Engineer: The target is protein her-1 from Spirurina, possibly just one domain of it: MHRVAFVGSLILIALPLTFTKPPQYAVEKCCGTKHADCCMESIRFSRPLHCDTMELRSKITIIDCIQSEMYGFAQLSALNFTDVTCCDVFADNDNDAESECENVCVAVMQMAGLRNDRKLRKIKTCMKRNPLYRCFLRCVQWNHESSAAFVFEEHCSWRNKMLPGKLYLGDELRV

The starting binder is a nanobody: QVQLQESGGGLVQPGGSLRLSCAASGTTEGIKKQGWYRQAPGKERELVASIGGFDFPSYAESVEGRFTISRDNVKNTLYLQMNSLKPEDTAMYYCRDRRYNSWGQGTQVTVSS

Computed backbone of the complex, before any changes:
């Protein structure tokens, strides 16, 4: 298991190191042989995870497994894949009429190789001034702390600012 | 704009079942967040169930395990399967699309002996 077979030419050290741990181990552990190539593509090219025959339950498990194995367990405390339901805050025709932020949110949440704290930055900056970002964070916090349904009308009022900032991580999370 | 039409309400005995439907018409672009709300006489309208991206459902605590929300994206129809109905489920049930802030006309559900 711990032996890595060399295949053809080695790509030398010219590439910047952007990962905490090698992705090969995470792919083997989290994806198995069936999805290994698809998972590796998602990681290497920062693409949404779209594997043939992959069920949603498997996608949830695989994405969170890869985050933990590559970047550490703290990434799951800040954000996990089921928080993709919080992208629904962008279903707001007044503030996101072209569905730009909703689409960015859904896409980046499916990127197994993008650190979860980096996902937060991409969601925050999906438009120049993102008035719904605080609502997204409040939804994430709610989902981690409560089993009750998040009610956007109550919890995302523009007049009711953020929850007390104890659980907000923002885009400055450092790993 | 989006137009919503509920159906499937009625009178049912305690322990019975009903299935509500909500047909959506008009533009379908951006219709992603739909939900069911209810309003009992003298009470405020409350969220019952919602469905969002990847069809992940959410439920009010009072209906968890008894109600099931689902969506047919081809027909643009939202469903609420209500099982093990109780007298306290008696209310006018409304379908909503949050992106357009559109509401249906409502369908009455009455749970009584």
């Amino acid at each position: 298991m711990h032996r890595v077979a060399f295949v053809g030419s080695l790509i030398l050290i010219a590439l910047p190191l952007t990962f905490t741990k090698p992705p090969q181990y995470a792919v083997e552990k989290c994806c198995g042989t069936k999805h290994a190539d698809c998972c590796m593509e998602s990681i290497r090219f920062s693409r949404p995870l779209h594997c043939d025959t992959m069920e949603l339950r498997s996608k949830i498990t695989i994405i969170d497994c890869i985050q933990s194995e590559m970047y550490g367990f703290a990434q799951l405390s800040a954000l996990n894949f089921t928080d993709v339901t919080c992208c629904d805050v962008f279903a707001d025709n007044d503030n996101d009429a072209e569905s730009e932020c909703e689409n960015v949110c859904v896409a980046v949440m499916q990127m197994a190789g993008l650190r979860n704290d980096r996902k937060l930055r991409k969601i925050k900056t999906c438009m120049k001034r993102n008035p719904l970002y605080r609502c997204f964070l409040r939804c994430v916090q709610w989902n981690h702390e409560s089993s009750a349904a998040f009610v956007f009308e109550e919890h995302c009022s523009w007049r009711n600012k953020m929850l007390p900032g104890k659980l907000y991580l923002g885009d400055e999370l450092r790993v | 704009q989006v137009q919503l039409q509920e159906s499937g309400g009625g009178l049912v005995q305690p322990g019975g079942s009903l299935r509500l439907s909500c047909a959506a018409s008009g533009t379908t672009e951006g219709i992603k967040k739909q939900g069911w709300y209810r309003q009992a006489p003298g009470k405020e309208r409350e969220l019952v169930a919602s469905i969002g991206g990847f069809d992940f459902p959410s439920y009010a605590e009072s209906v968890e395990g008894r109600f099931t929300i689902s969506r047919d994206n081809v027909k643009n129809t939202l469903y609420l399967q209500m099982n093990s109905l109780k007298p306290e489920d008696t209310a006018m049930y409304y379908c909503r699309d949050r992106r357009y802030n559109s509401w249906g006309q409502g369908t009455q559900v009455t749970v009584s002996s």

Where does it sit?

Analyst: Every structure and outcome here is computed, and none is measured. Numbering runs sequentially along each chain, with no antibody scheme. The site includes a greasy helical patch, target L56, I60, F81, V84 and V106, which takes the binder's CDR2. Beside it lie target D88, E102 and E153 and a loop around N93, which meet the binder's basic side chains.

Engineer: What does R99->L do in CDR3?

Analyst: It gives a poorer predicted binder. Arginine forms a salt bridge with target E102 and hydrogen bonds to the backbone of target F90 and D96. Leucine's side chain can do neither, which may be why the model finds no reliable placement.

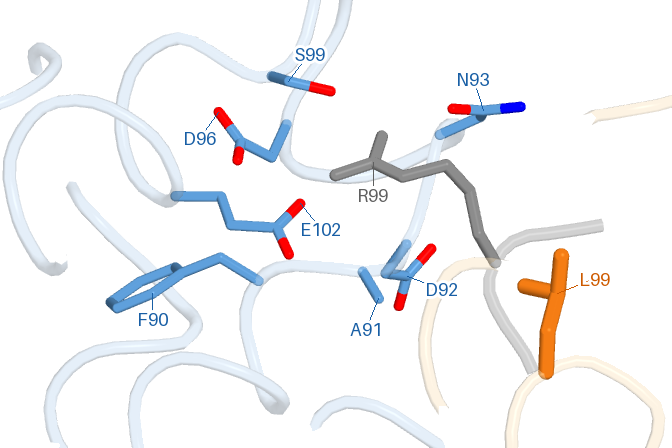
R99->L near target F90, D96 and E102, with the old side chain gray, the new one orange and target residues blue, as in all close-ups. The close-ups each come from a single predicted structure, whose polar contacts are dashed; the text counts only contacts that most of the models share.

Engineer: And F56->Y, in CDR2?

Analyst: That comes out behind in the prediction. Phenylalanine rests against target L56, I60, V84 and T85, while the tyrosine design has no dependable pose. A hydroxyl is probably costly to bury among such nonpolar neighbors.

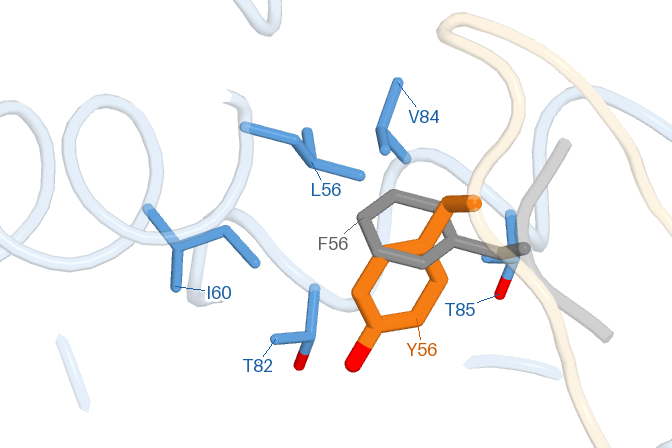
F56->Y beside target L56, I60, V84 and T85.

Engineer: What about F54->W/F56->Y/R99->L?

Analyst: The calculation disfavors it and cannot settle on a complex. Binder F54 normally nestles among target L56, F81, V84, V106 and Q110. Tryptophan might crowd them, but the other two changes are each unfavorable alone.

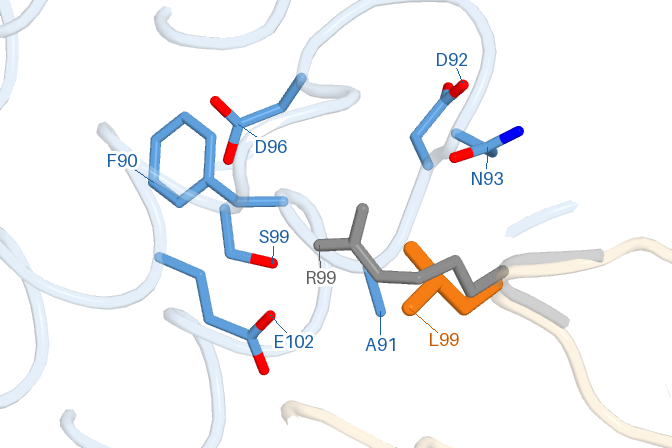
R99->L, laid onto the parent's pose, near target N93, D96 and E102.

Engineer: How does G52->D/R96->K fare?

Analyst: It is less likely to bind, by the model, and its position is uncertain. Binder G52 grazes target D88, so aspartate could bring like charges together. Lysine keeps the charge of binder R96 but may not reproduce its salt bridge to target E153. Either could be responsible.

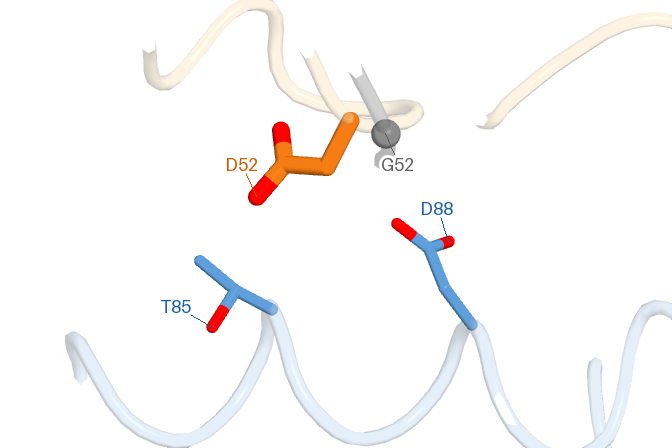
G52->D near target T85 and D88.

Engineer: Suppose we take F56->Y/Y59->R.

Analyst: The pair is predicted to be deleterious. Binder Y59 only brushes target A149, and the variant has no trustworthy pose. Arginine there evidently does not rescue tyrosine at 56.

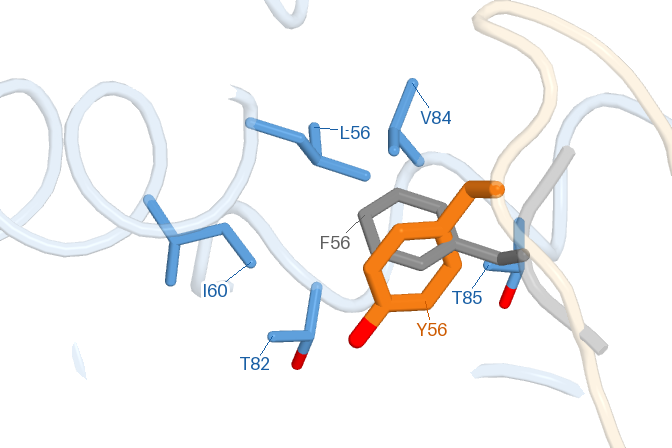
F56->Y among target L56, I60, V84 and T85.

Engineer: And F54->Y/S58->R/R99->S?

Analyst: This is a poorer predicted binder, with no clear docking. It adds a hydroxyl to the greasy patch, puts a long charged chain where binder S58 skims target A149, and removes the arginine that pairs with target E102. Their effects cannot be separated.

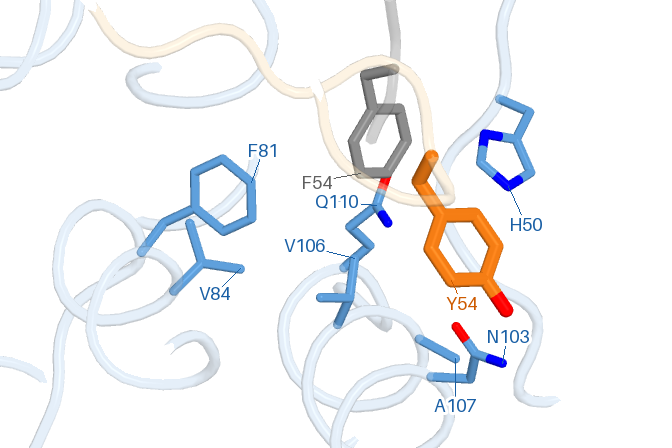
F54->Y near target F81, V84, V106 and Q110.

Engineer: What happens with R98->F in CDR3?

Analyst: It is predicted to be neutral, so the parent stays. Arginine hydrogen bonds to the backbone of target D88 and leans on F152, whereas phenylalanine just grazes target A91. Binder R99 gains a salt bridge to target D96, perhaps offsetting the loss.

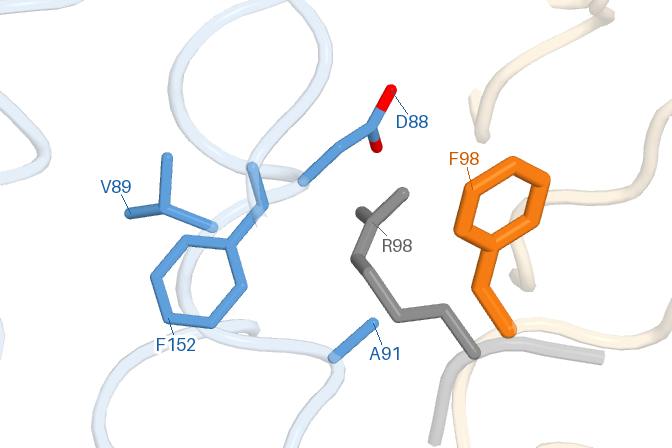
R98->F near target D88, A91 and F152.

Engineer: How about F56->A/Y59->S/Y100->A?

Analyst: The design comes out behind, and the model cannot place it with confidence. The two tyrosines make only glancing contact, with target A149 and N93. Losing the well-packed ring at binder 56 seems the likeliest cause, though it is not isolated.

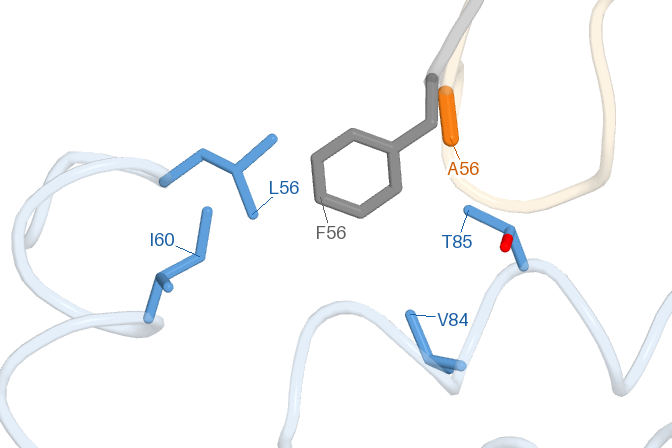
F56->A, laid onto the parent's pose, beside target L56, I60, V84 and T85.

Engineer: What does K33->V do in CDR1?

Analyst: It makes a far better predicted binder, which becomes the parent. Both side chains lie against target D88 and A91, but valine gives up lysine's salt bridge to D88, and binder F56 slips off target V84. Those contacts do not explain the gain. Possibly a compact, branched residue fits better than a long, flexible one.

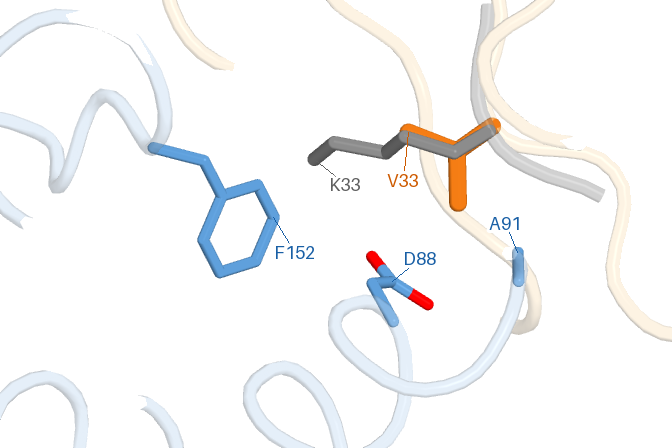
K33->V beside target D88, A91 and F152.

Engineer: With valine in place, what about Y100->H?

Analyst: The prediction is about level, and the change is not kept. Either ring just skims target N93, so little appears to depend on the choice.

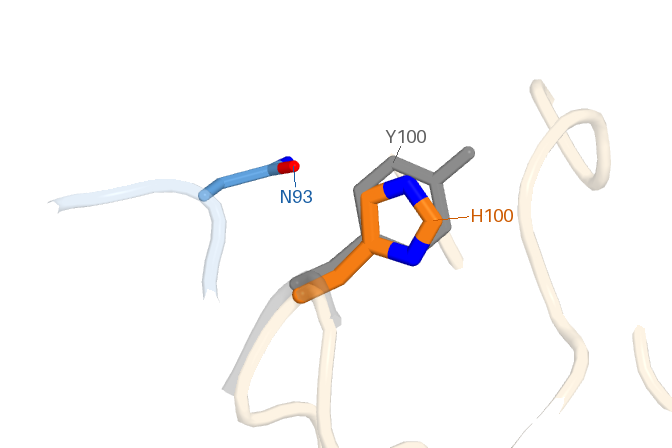
Y100->H near target N93.

Engineer: And R99->F?

Analyst: The calculation disfavors it. Phenylalanine lies along target A91, D92, N93 and A97 and keeps the main-chain hydrogen bond to N93. It loses the one to A91, along with the salt bridge to target E102. As with leucine, nonpolar bulk seems a poor substitute for arginine on this acidic surface.

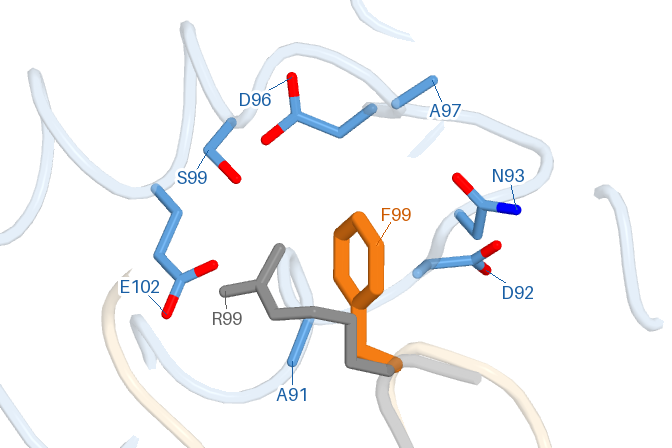
R99->F near target A91, D92, N93, A97 and E102.

Engineer: What comes of I31->K/G53->H/F56->I?

Analyst: Together they come out ahead in the prediction, and all three carry forward. Binder I31 touches target C87, E102 and V106, while lysine makes no lasting contact. Histidine 53 takes over at E102 and V106, hydrogen bonding to the glutamate, in place of glycine's backbone bond to target D88. Isoleucine 56 keeps target L56 and T85 but loses I60, and binder F54 gains target F81. Histidine is a plausible source of the gain, but the credit is shared.

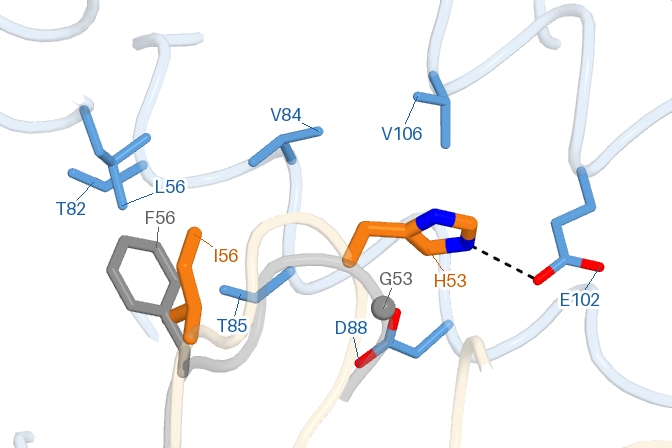
F56->I and G53->H near target L56, T85, D88, E102 and V106.

Engineer: From there, R98->V/R99->T?

Analyst: That is far less likely to bind, by the model. In the parent, these arginines hydrogen bond along the target backbone from V89 to A91, and binder R99 pairs with target D96 and E102. Valine retains only a contact with target A91, and threonine a backbone bond to target N93. The short side chains presumably cannot span the loop.

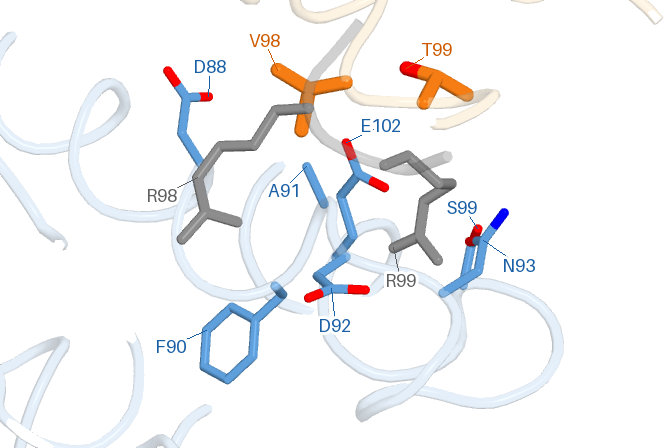
R98->V and R99->T near target F90, A91, N93 and E102.

Engineer: What about K31->N/I56->F?

Analyst: This pair is predicted to be beneficial and gives the new parent. Neither residue at binder 31 holds the target steadily. The restored ring at 56 adds target I60 and V84 to L56 and T85, and framework Y37 of the binder now hydrogen bonds to target E153. Fuller packing is a reasonable explanation, though asparagine may contribute.

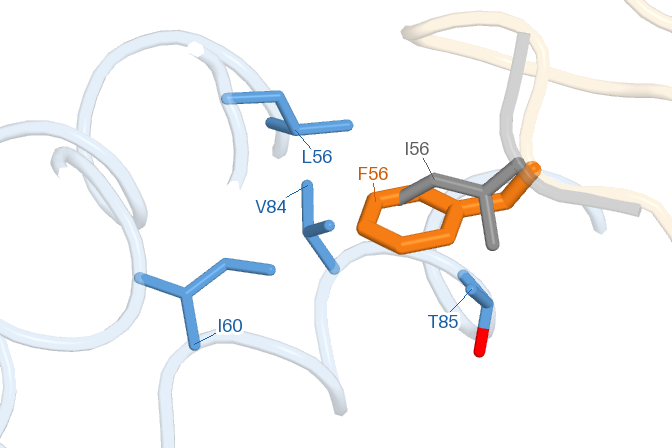
I56->F beside target L56, I60, V84 and T85.

Engineer: And T28->I/K32->N/F56->I?

Analyst: It falls behind in the prediction. Binder 28 stays clear of the target either way, and 32 loses a faint touch on target E102. Isoleucine 56 gives up target I60 and V84, while binder Y37 and Y100 lose packing against target E153 and N93. This again suggests a preference for phenylalanine, without isolating it.

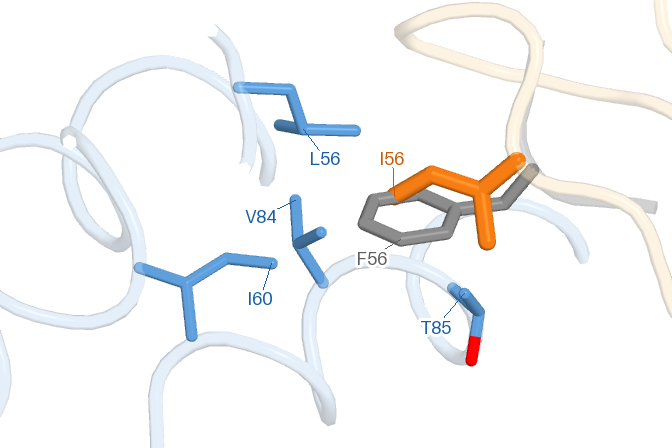
F56->I against target L56, I60, V84 and T85.

Engineer: How does G52->A/R96->N do?

Analyst: It is a much poorer predicted binder. Alanine, like glycine, only brushes target D88. Asparagine loses the salt bridge to target E153, and binder Y37 stops packing there. Binder F56 picks up target F81 and T82, to no avail. The lost charge pair is the likely cause, although alanine could also strain CDR2.

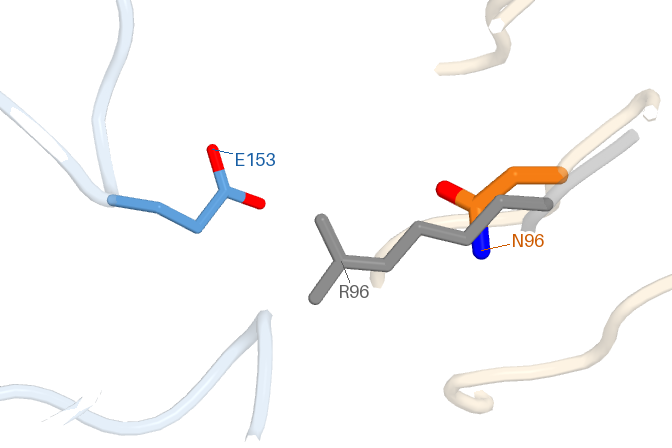
R96->N near target E153.

Engineer: What about V33->F/G52->Q/F56->A?

Analyst: The calculation strongly disfavors it. Phenylalanine 33 trades target A91 for F152, glutamine 52 presses on target T85 and D88, and binder H53 gains a hydrogen bond to D88. But alanine 56 scarcely reaches the greasy patch, and binder Y37 loses target E153. Added bulk may shift the binder just as a main anchor is removed.

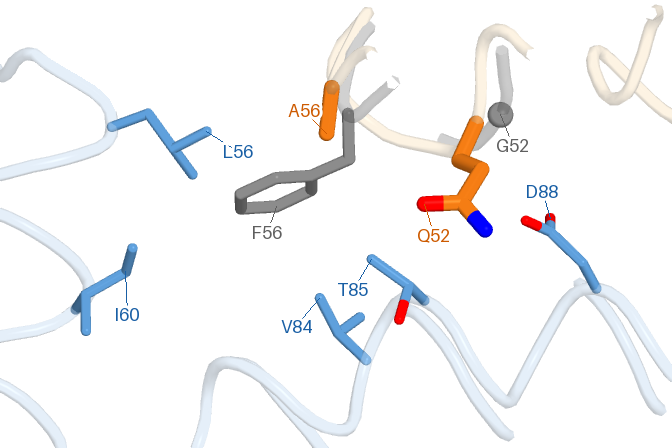
F56->A and G52->Q near target L56, I60, V84, T85 and D88.

Engineer: And H53->Y?

Analyst: That is predicted to be deleterious. Tyrosine still rests on target V106 and makes a backbone bond to target D88, but histidine's hydrogen bond and packing with target E102 disappear. The smaller ring seems better placed to serve both neighbors.

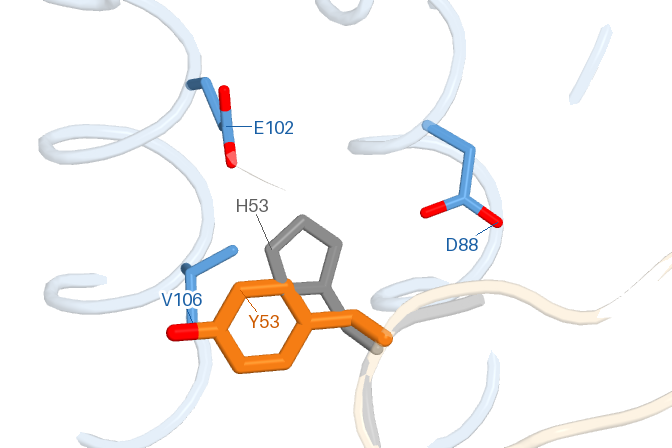
H53->Y near target D88, E102 and V106.

Engineer: Which design is best overall?

Analyst: The one carrying I31->N/K33->V/G53->H relative to the start. It is a far better predicted binder, with a confidently modelled interface: QVQLQESGGGLVQPGGSLRLSCAASGTTEGNKVQGWYRQAPGKERELVASIGHFDFPSYAESVEGRFTISRDNVKNTLYLQMNSLKPEDTAMYYCRDRRYNSWGQGTQVTVSS

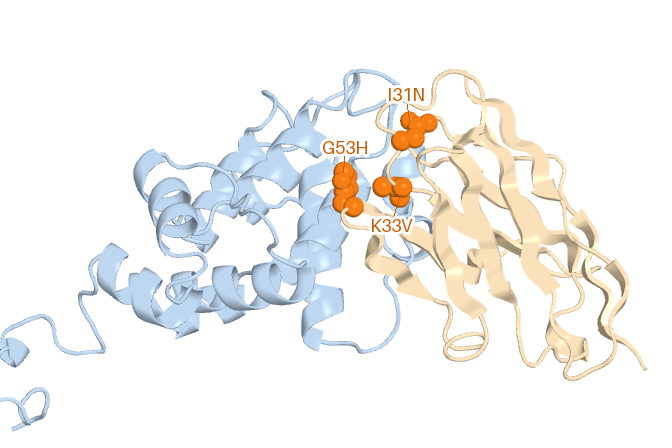
The final complex, with the target pale blue, the binder pale orange and side chains that differ from the start as orange spheres.

Engineer: So what does this target want from a binder?

Analyst: The predictions favor phenylalanines at binder 54 and 56 on the greasy helical patch, though 54 is never changed alone. They favor arginine at 99 for the target loop, D96 and E102, and probably arginine at 96 for target E153, supported by binder Y37. Compact valine suits 33, even at the cost of a salt bridge, and histidine suits 53, between target E102 and V106.

Binder 98 tolerates phenylalanine and 100 tolerates histidine, each in the one parent tested. The calculations argue against tyrosine at 53 or 56 and uncharged replacements at 99. More tentatively, since these changes come only in combination, they disfavor shrinking 56 or replacing glycine 52.